Target, a DUF2513 domain-containing protein from Burkholderiales: MKRDWDTIRSVLEEIEGLGEQQFQGAQYSYGQDTPPDETERVRHLLLLRDAGFIQGVRFDSLGGPGIASPELTWEGHELLDIIRSKTVWTKVKSMAKDKGLELSLDAVKALGKVALDQVIGGIA

Starting nanobody, numbered sequentially along its chain: EVQLQASGGGLVQAGGSLRLSCAASRSISDFMKLGWYRQAPGKQRELVASIYDDGTLKYPDSVKGRFAISRDNAENTVYLQMNSLKPEDTAVYYCNTRLPGGKHFWGQGTQVTVSS

This is the structural model for those sequences.
């Protein structure tokens, strides 16, 4: 599976927006009846859980793995703040290019913290 | 539970146009995503068009520029405008919707046949 940063942002935004009743009943999994484009979204959701940006109960079904009651972790909120901010995200991409770094989840988290500090410090 | 009713399929000559409709049993403003999919004989079901609650549109390259998804919240209906149809577009077309929290529902298919 190739990481897609637009998909990551969209998934994090969806999880952030779940209301309490939606959260309590939320189950994301893939199987034969899952639309093909939604399978990739669920794979991204599971990747983000394994990386510590989303918490939730992992389950296995006959159709494949899933997650119940997902929530953003603190790190998930910070990641979303980085990638949905045009100013911060542009700085992160520029910094990664200058350093010859791939945009892994860990790299984006690390560079995003630096980029956020620069934006906040610049406001002073 | 969401019930979806797709209609508007038929036989059309290559280069022609069709408009598919998908009527929903509840307000489509509640949906996270609305989508059209198609399945030709012996092939897997594939995405044709989707619209997210934030207005984001997605199309595969095979239909980009020819097909347009839209919605009418007052009519609880999703549309697929298909222009410049090709014989390769022949398939059963399905609508699908996904609610926040991961549940999704399929409609019954409508046959589209494009003759050369």

The target site combined helical residues, including acidic Glu14, Asp37 and Glu38 and basic Arg41, with loop residues at Phe23, Ala26 to Ser29 and Asp33 to Pro35. In the starting complex, binder Lys33 formed salt bridges with target Asp37 and Glu38. From the binder framework, Tyr37 hydrogen-bonded to target Asp37 and Trp106 to the backbone of target Asp33, and both rested on target Pro35. All structures and binding effects described here were computed, not measured.

## Step 1

R98N and G102V altered CDR3, where Arg98 had formed salt bridges with target Glu14 and Glu38 and Gly102 had grazed target Gln27 and Tyr28. The pair was predicted to weaken binding greatly. No reliable complex emerged. Neutral asparagine cannot form salt bridges, although the valine may also have contributed.

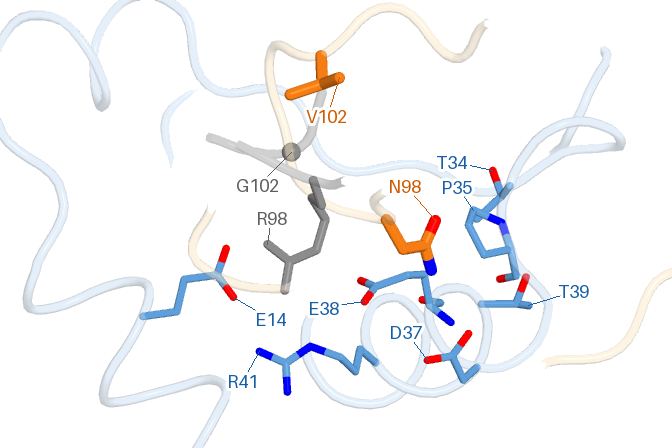
R98N and G102V overlaid on the baseline pose near target Glu14 and Glu38, with old side chains gray, new ones orange and target residues blue. These views use one predicted model apiece and draw its polar contacts as dashes; some don't hold up in repeat predictions, and the text doesn't count them.

## Step 2

M32Y replaced a CDR1 methionine lying against target Glu14, and S50N a CDR2 serine without steady target contact. Together they were predicted to strengthen binding and became the baseline. Tyr32 kept the Glu14 packing and hydrogen-bonded to target Arg41, while Asn50 hydrogen-bonded to target Asp37. Binder Asp54 also no longer sat near the like-charged target Glu13. Either replacement could have helped on this polar surface.

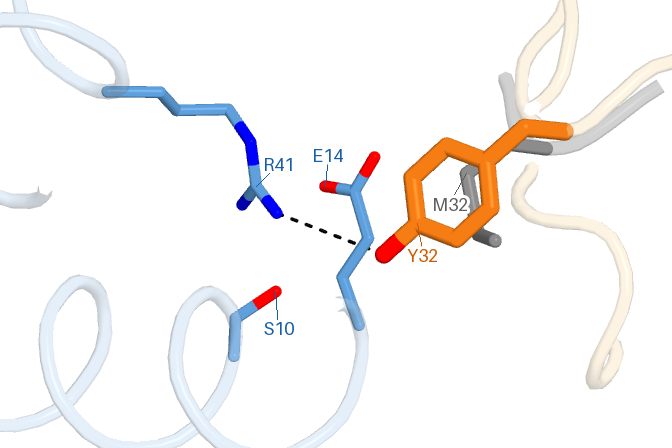
M32Y beside target Ser10, Glu14 and Arg41.

## Step 3

N50S removed the asparagine bonded to target Asp37, while G102A added a methyl group at the glycine skimming target Gln27 and Tyr28. The result was a large predicted loss. Ser50 scarcely reached Asp37, and the backbone bond to Gln27 passed from binder Gly101 to Ala102. Binder Trp106 lost its bond to target Asp33, while binder Tyr52 and Asp54 gained contacts, suggesting a shifted interface attributable to neither replacement alone.

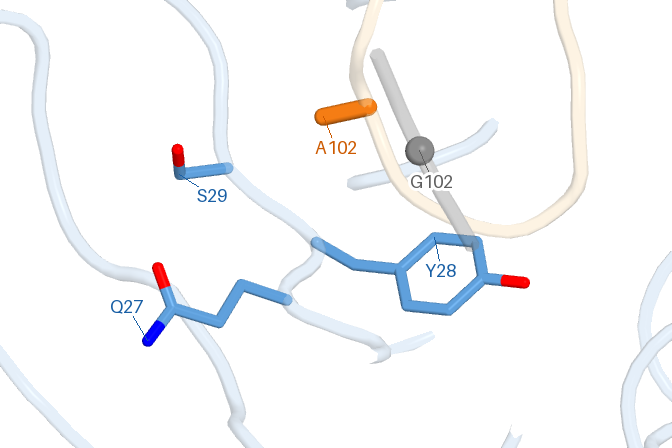
G102A beside target Gln27, Tyr28 and Ser29.

## Step 4

Y32F removed the hydroxyl from the tyrosine contacting target Glu14 and Arg41. It came with G101S, at a CDR3 glycine whose backbone bonded to target Gln27 and Tyr28. This variant was predicted to bind far worse and could not be placed with confidence. Losing the hydroxyl or disturbing the loop might have been responsible.

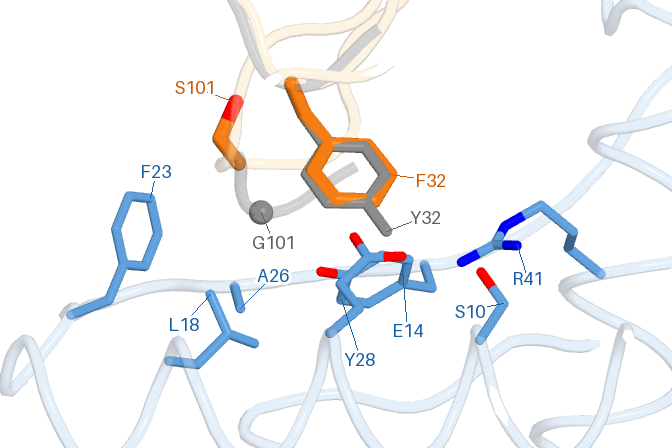
Y32F and G101S overlaid on the baseline pose near target Glu14, Tyr28 and Arg41.

## Step 5

Y32H put a smaller, polar ring in place of the tyrosine at target Glu14 and Arg41, again with G101S at the glycine bonded to Gln27 and Tyr28. The combination was predicted to be very harmful. Its pose was also uncertain. The shared serine was a plausible cause, but both variants had lost Tyr32 too.

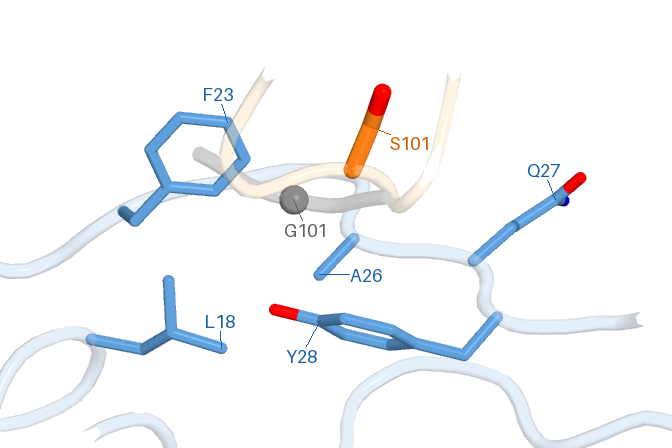
G101S overlaid on the baseline pose near target Phe23, Gln27 and Tyr28.

## Step 6

Y52I in CDR2 and N96Y in CDR3 replaced residues that only brushed target Arg41 and Pro35, respectively. They gave a predicted gain and were carried forward. Tyr96 packed against target Pro35 and Glu38, whereas Ile52 merely grazed target Ser10. Binder Tyr32 added a bond to Ser10, and binder Asn50 lost its bond to target Asp37. Aromatic rings pack well against proline, making Tyr96 the likelier contributor.

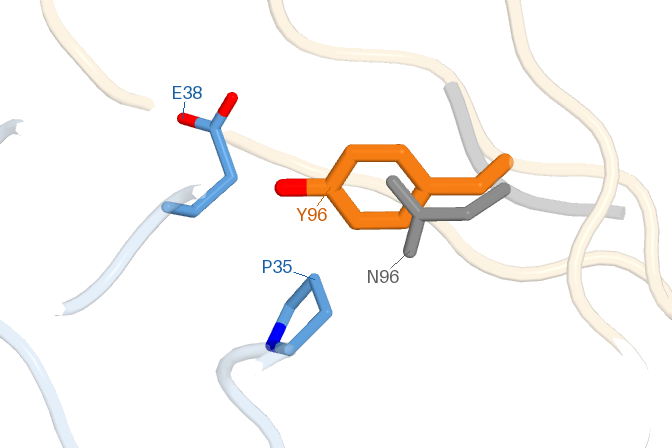
N96Y beside target Pro35 and Glu38.

## Step 7

G101L alone put a bulky hydrophobic side chain on the glycine bonded to target Gln27 and Tyr28. It was predicted to weaken binding sharply. Leu101 touched target Ala26 and kept the Gln27 bond but lost the one to Tyr28, and binder Tyr32 lost its contacts with target Ser10 and Arg41. Glycine's backbone freedom may have helped seat the loop.

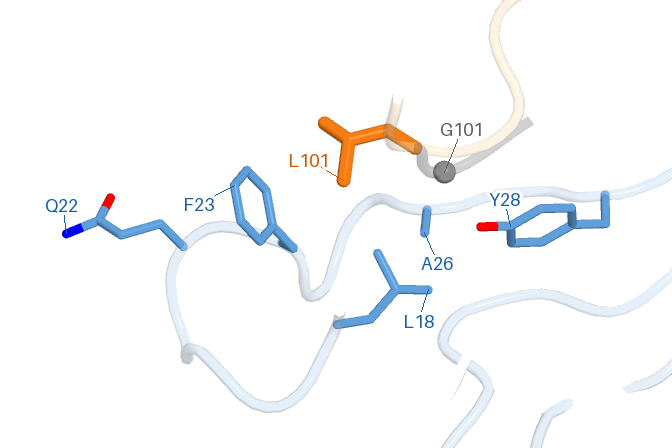
G101L among target Leu18, Phe23, Ala26 and Tyr28.

## Step 8

I52H changed the isoleucine grazing target Ser10, and P100T the CDR3 proline resting on target Gln22. The pair was predicted to be harmless but no improvement, and the baseline stood. His52 made no steady contact, and Thr100 only skimmed target Leu18 and Tyr28. Neither position appeared to contribute much through its side chain.

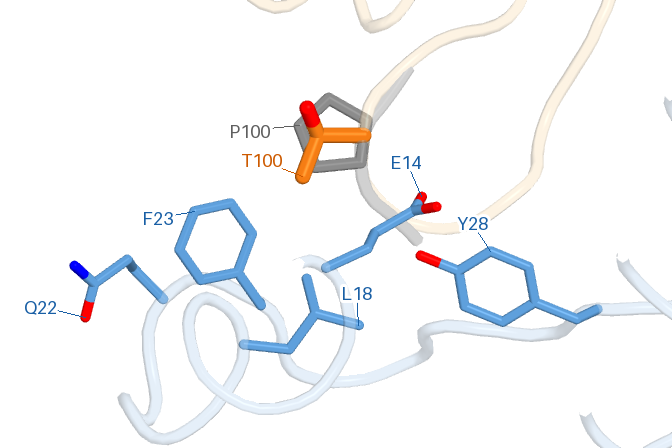
P100T near target Leu18, Gln22 and Tyr28.

## Step 9

I52P placed proline at the position lightly touching target Ser10, and R98N replaced the arginine paired with target Glu14 and Glu38. A large loss was predicted, with no dependable pose. The missing charge was again a likely cause, though proline could also have distorted CDR2.

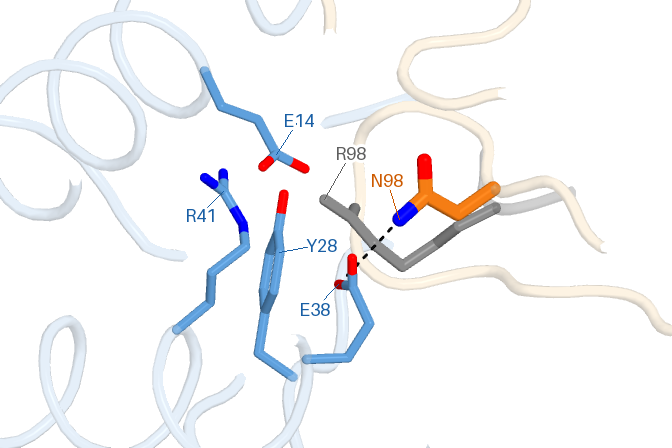
R98N near target Glu14, Glu38 and Arg41.

## Step 10

G102S gave a small polar side chain to the glycine in slight contact with target Gln27 and Tyr28. It was predicted to be helpful and joined the baseline. Ser102 took over the backbone bond to Gln27 from binder Gly101, packed against Tyr28 and hydrogen-bonded to the backbone of target Ser29. Binder Pro100 now lay against target Phe23. Firmer attachment to this target loop apparently outweighed binder Tyr32 losing its contacts with target Ser10 and Arg41.

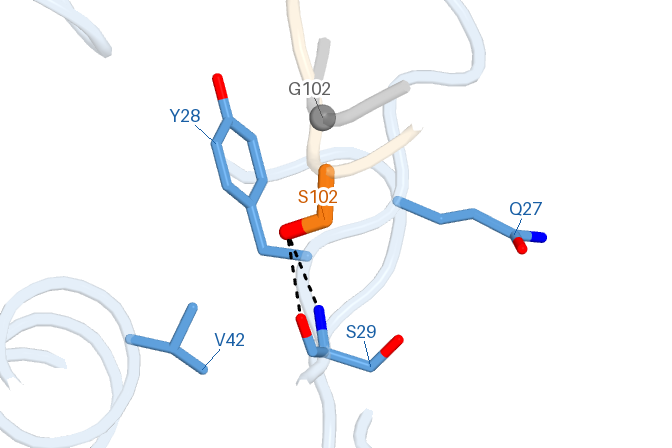
G102S beside target Gln27, Tyr28 and Ser29.

## Step 11

Y96N reverted the tyrosine covering target Pro35 and Glu38. The revertant was predicted to bind much worse. Asn96 made no lasting contact, and binder His104 packed against those residues instead, giving up its hydrogen bond to target Asp33. This isolated Tyr96 as a contributor, probably because its ring filled space that asparagine could not.

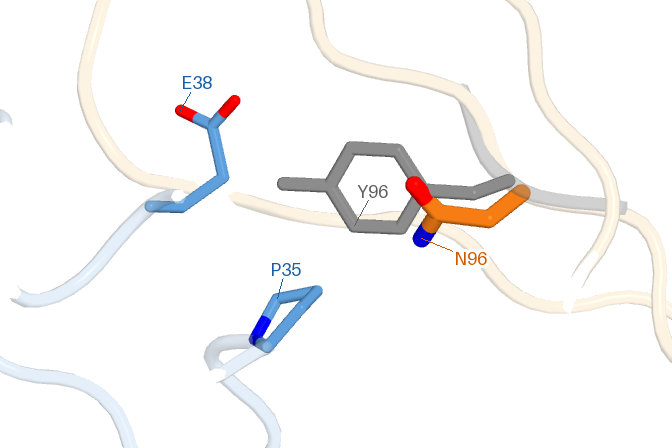
Y96N beside target Pro35 and Glu38.

## Step 12

G101P constrained the glycine whose backbone still bonded to target Tyr28. It was predicted to be strongly harmful. Pro101 kept that bond and packed against target Phe23 and Ala26, but binder Ser102 traded its backbone pairing with Gln27 for a side-chain bond and lost its bond to Ser29. Binder His104 also lost its bond to target Asp33. The rigid ring probably reshaped CDR3.

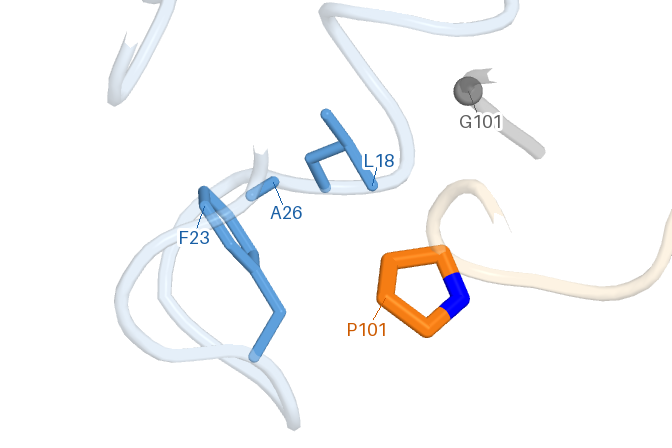
G101P near target Leu18, Phe23 and Ala26, with the baseline binder overlaid on the new pose.

## Step 13

P100I replaced the proline lying against target Phe23. Predicted binding was essentially unchanged, so proline was retained. Ile100 packed against target Leu18 instead, apparently exchanging one hydrophobic contact for a comparable one.

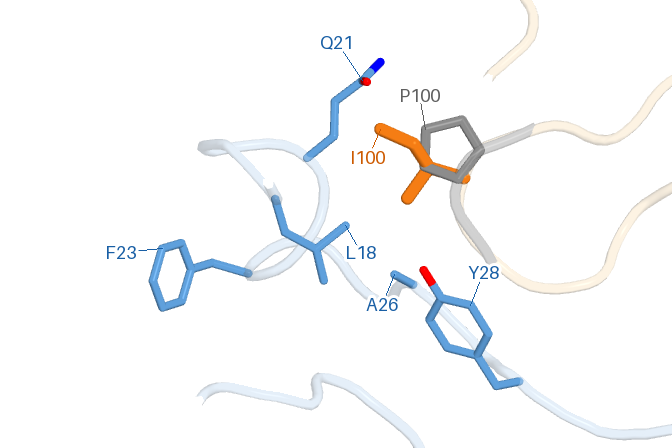
P100I near target Leu18 and Phe23.

## Step 14

P100R put a charge at the proline touching target Phe23, and S102G removed the serine engaging target Gln27, Tyr28 and Ser29. They were predicted to weaken binding. Arg100 lay against target Gln22, Gly102 made only glancing contact, and the Gln27 backbone bond returned to binder Gly101. Undoing step 10 could account for the loss, leaving the arginine's effect unresolved.

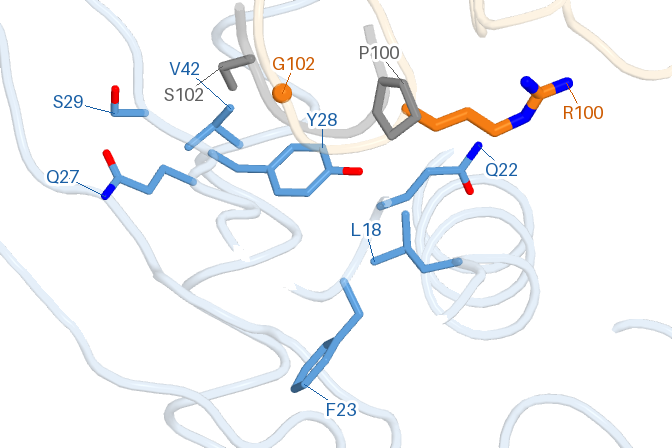
P100R and S102G near target Gln22, Phe23, Gln27 and Tyr28.

## Step 15

R98S removed the arginine bridging target Glu14 and Glu38, while S102N enlarged the serine held against target Gln27 to Ser29. The predicted loss was large, and the binding arrangement could not be resolved. Serine supplied neither arginine's charge nor its reach, but Asn102 may have shared responsibility.

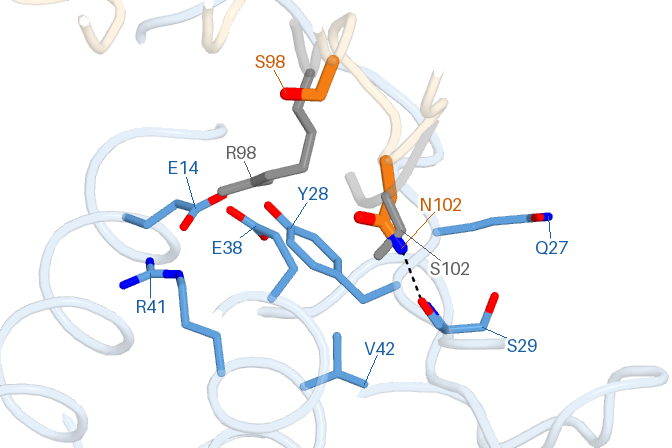
R98S and S102N near target Glu14, Gln27, Ser29 and Glu38.

## Step 16

P100S replaced the proline on target Phe23, and S102R the serine contacting target Gln27 to Ser29. The variant was predicted to bind far worse. Ser100 hydrogen-bonded to target Glu14, while Arg102 lay against Phe23 and kept none of the serine's contacts. Binder Asp54 again approached target Glu13. Arginine was probably too long for the serine's place, although the two replacements were not separated.

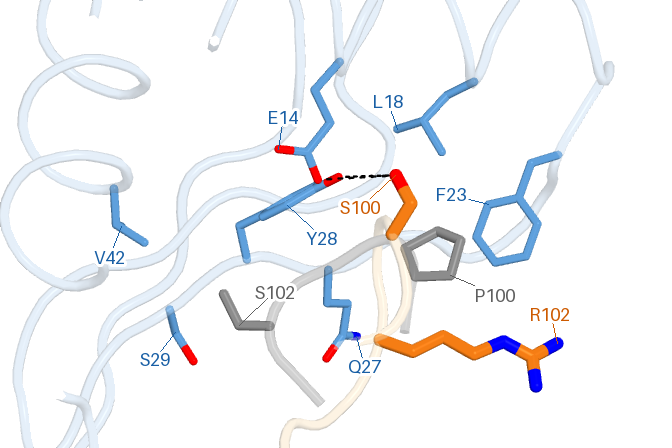
P100S and S102R near target Glu14, Phe23 and Tyr28.

## Step 17

S102A removed just the hydroxyl from the serine bonded to target Gln27 and Ser29 and packed against Tyr28. It was predicted to be harmful. Ala102 preserved the Gln27 and Tyr28 contacts but not the Ser29 bond, and binder Pro100 moved from target Phe23 to Gln22. The hydroxyl's bond to Ser29 therefore seemed to supply part of serine's advantage.

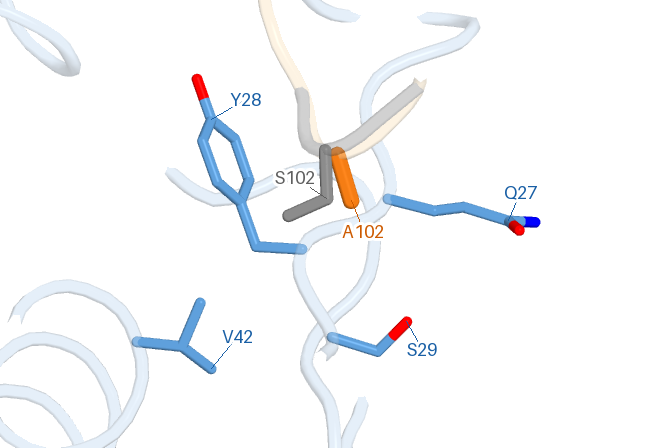
S102A beside target Gln27, Tyr28 and Ser29.

## Step 18

G101Y introduced an aromatic ring at the glycine bonded to target Tyr28. A loss was predicted. Tyr101 kept that bond, packed against target Leu18, Gln21 and Ala26 to Tyr28, and hydrogen-bonded to Gln21, while binder Tyr32 regained target Ser10 and Arg41. However, binder Ser102 lost its backbone pairing with Gln27 and binder Pro100 left Phe23. The added contacts may have offset only part of the disturbance to the loop.

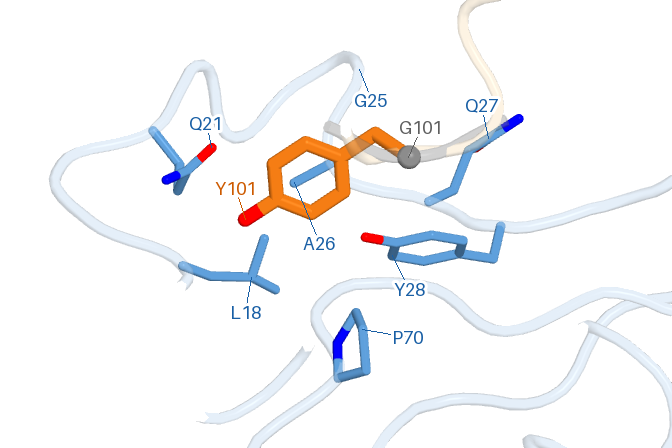
G101Y among target Leu18, Gln21, Ala26 and Tyr28.

## Step 19

R98N alone replaced the arginine that paired with target Glu14 and Glu38 while lying near the like-charged Arg41. It was predicted to weaken binding severely, leaving no credible pose. This replacement was thus sufficient for a large loss, suggesting that the salt bridges far outweighed any repulsion from Arg41.

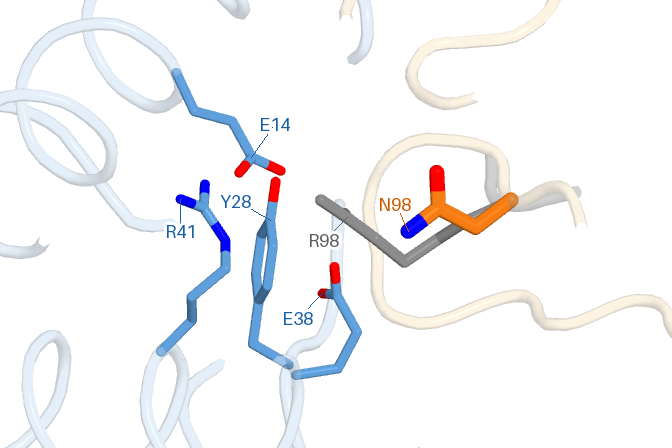
R98N beside target Glu14, Glu38 and Arg41.

## Final design

The best design was the baseline reached in step 10, carrying M32Y, S50N, Y52I, N96Y and G102S. It had a confidently modelled interface and was predicted to bind far better than the starting nanobody.

Final sequence: EVQLQASGGGLVQAGGSLRLSCAASRSISDFYKLGWYRQAPGKQRELVANIIDDGTLKYPDSVKGRFAISRDNAENTVYLQMNSLKPEDTAVYYCYTRLPGSKHFWGQGTQVTVSS

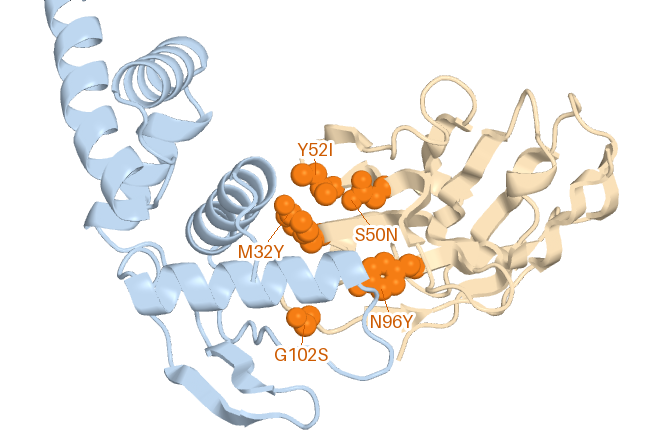
The final complex, with the target pale blue, the binder pale orange and side chains differing from the start as orange spheres.

The predictions favored positive charge facing the target's acidic residues. Binder Arg98 bridged Glu14 and Glu38, and every variant lacking it lost a reliable pose. Binder Lys33 paired with Asp37 and Glu38, though it was never varied. Around target Pro35 they favored aromatic packing, supplied by binder Tyr96 alongside the untested framework residues Tyr37 and Trp106.

Against target Gln27 to Ser29, the predictions favored glycine at binder position 101 and a small hydroxyl side chain, serine, at 102. Position 100 tolerated isoleucine or threonine, and position 52 appeared peripheral. Binder Tyr32 remained against target Glu14, but neither its contribution nor that of Asn50 was isolated. The changes to avoid were neutralizing Arg98, shrinking Tyr96 to asparagine, removing the Ser102 hydroxyl and replacing Gly101, even with a side chain that added contacts.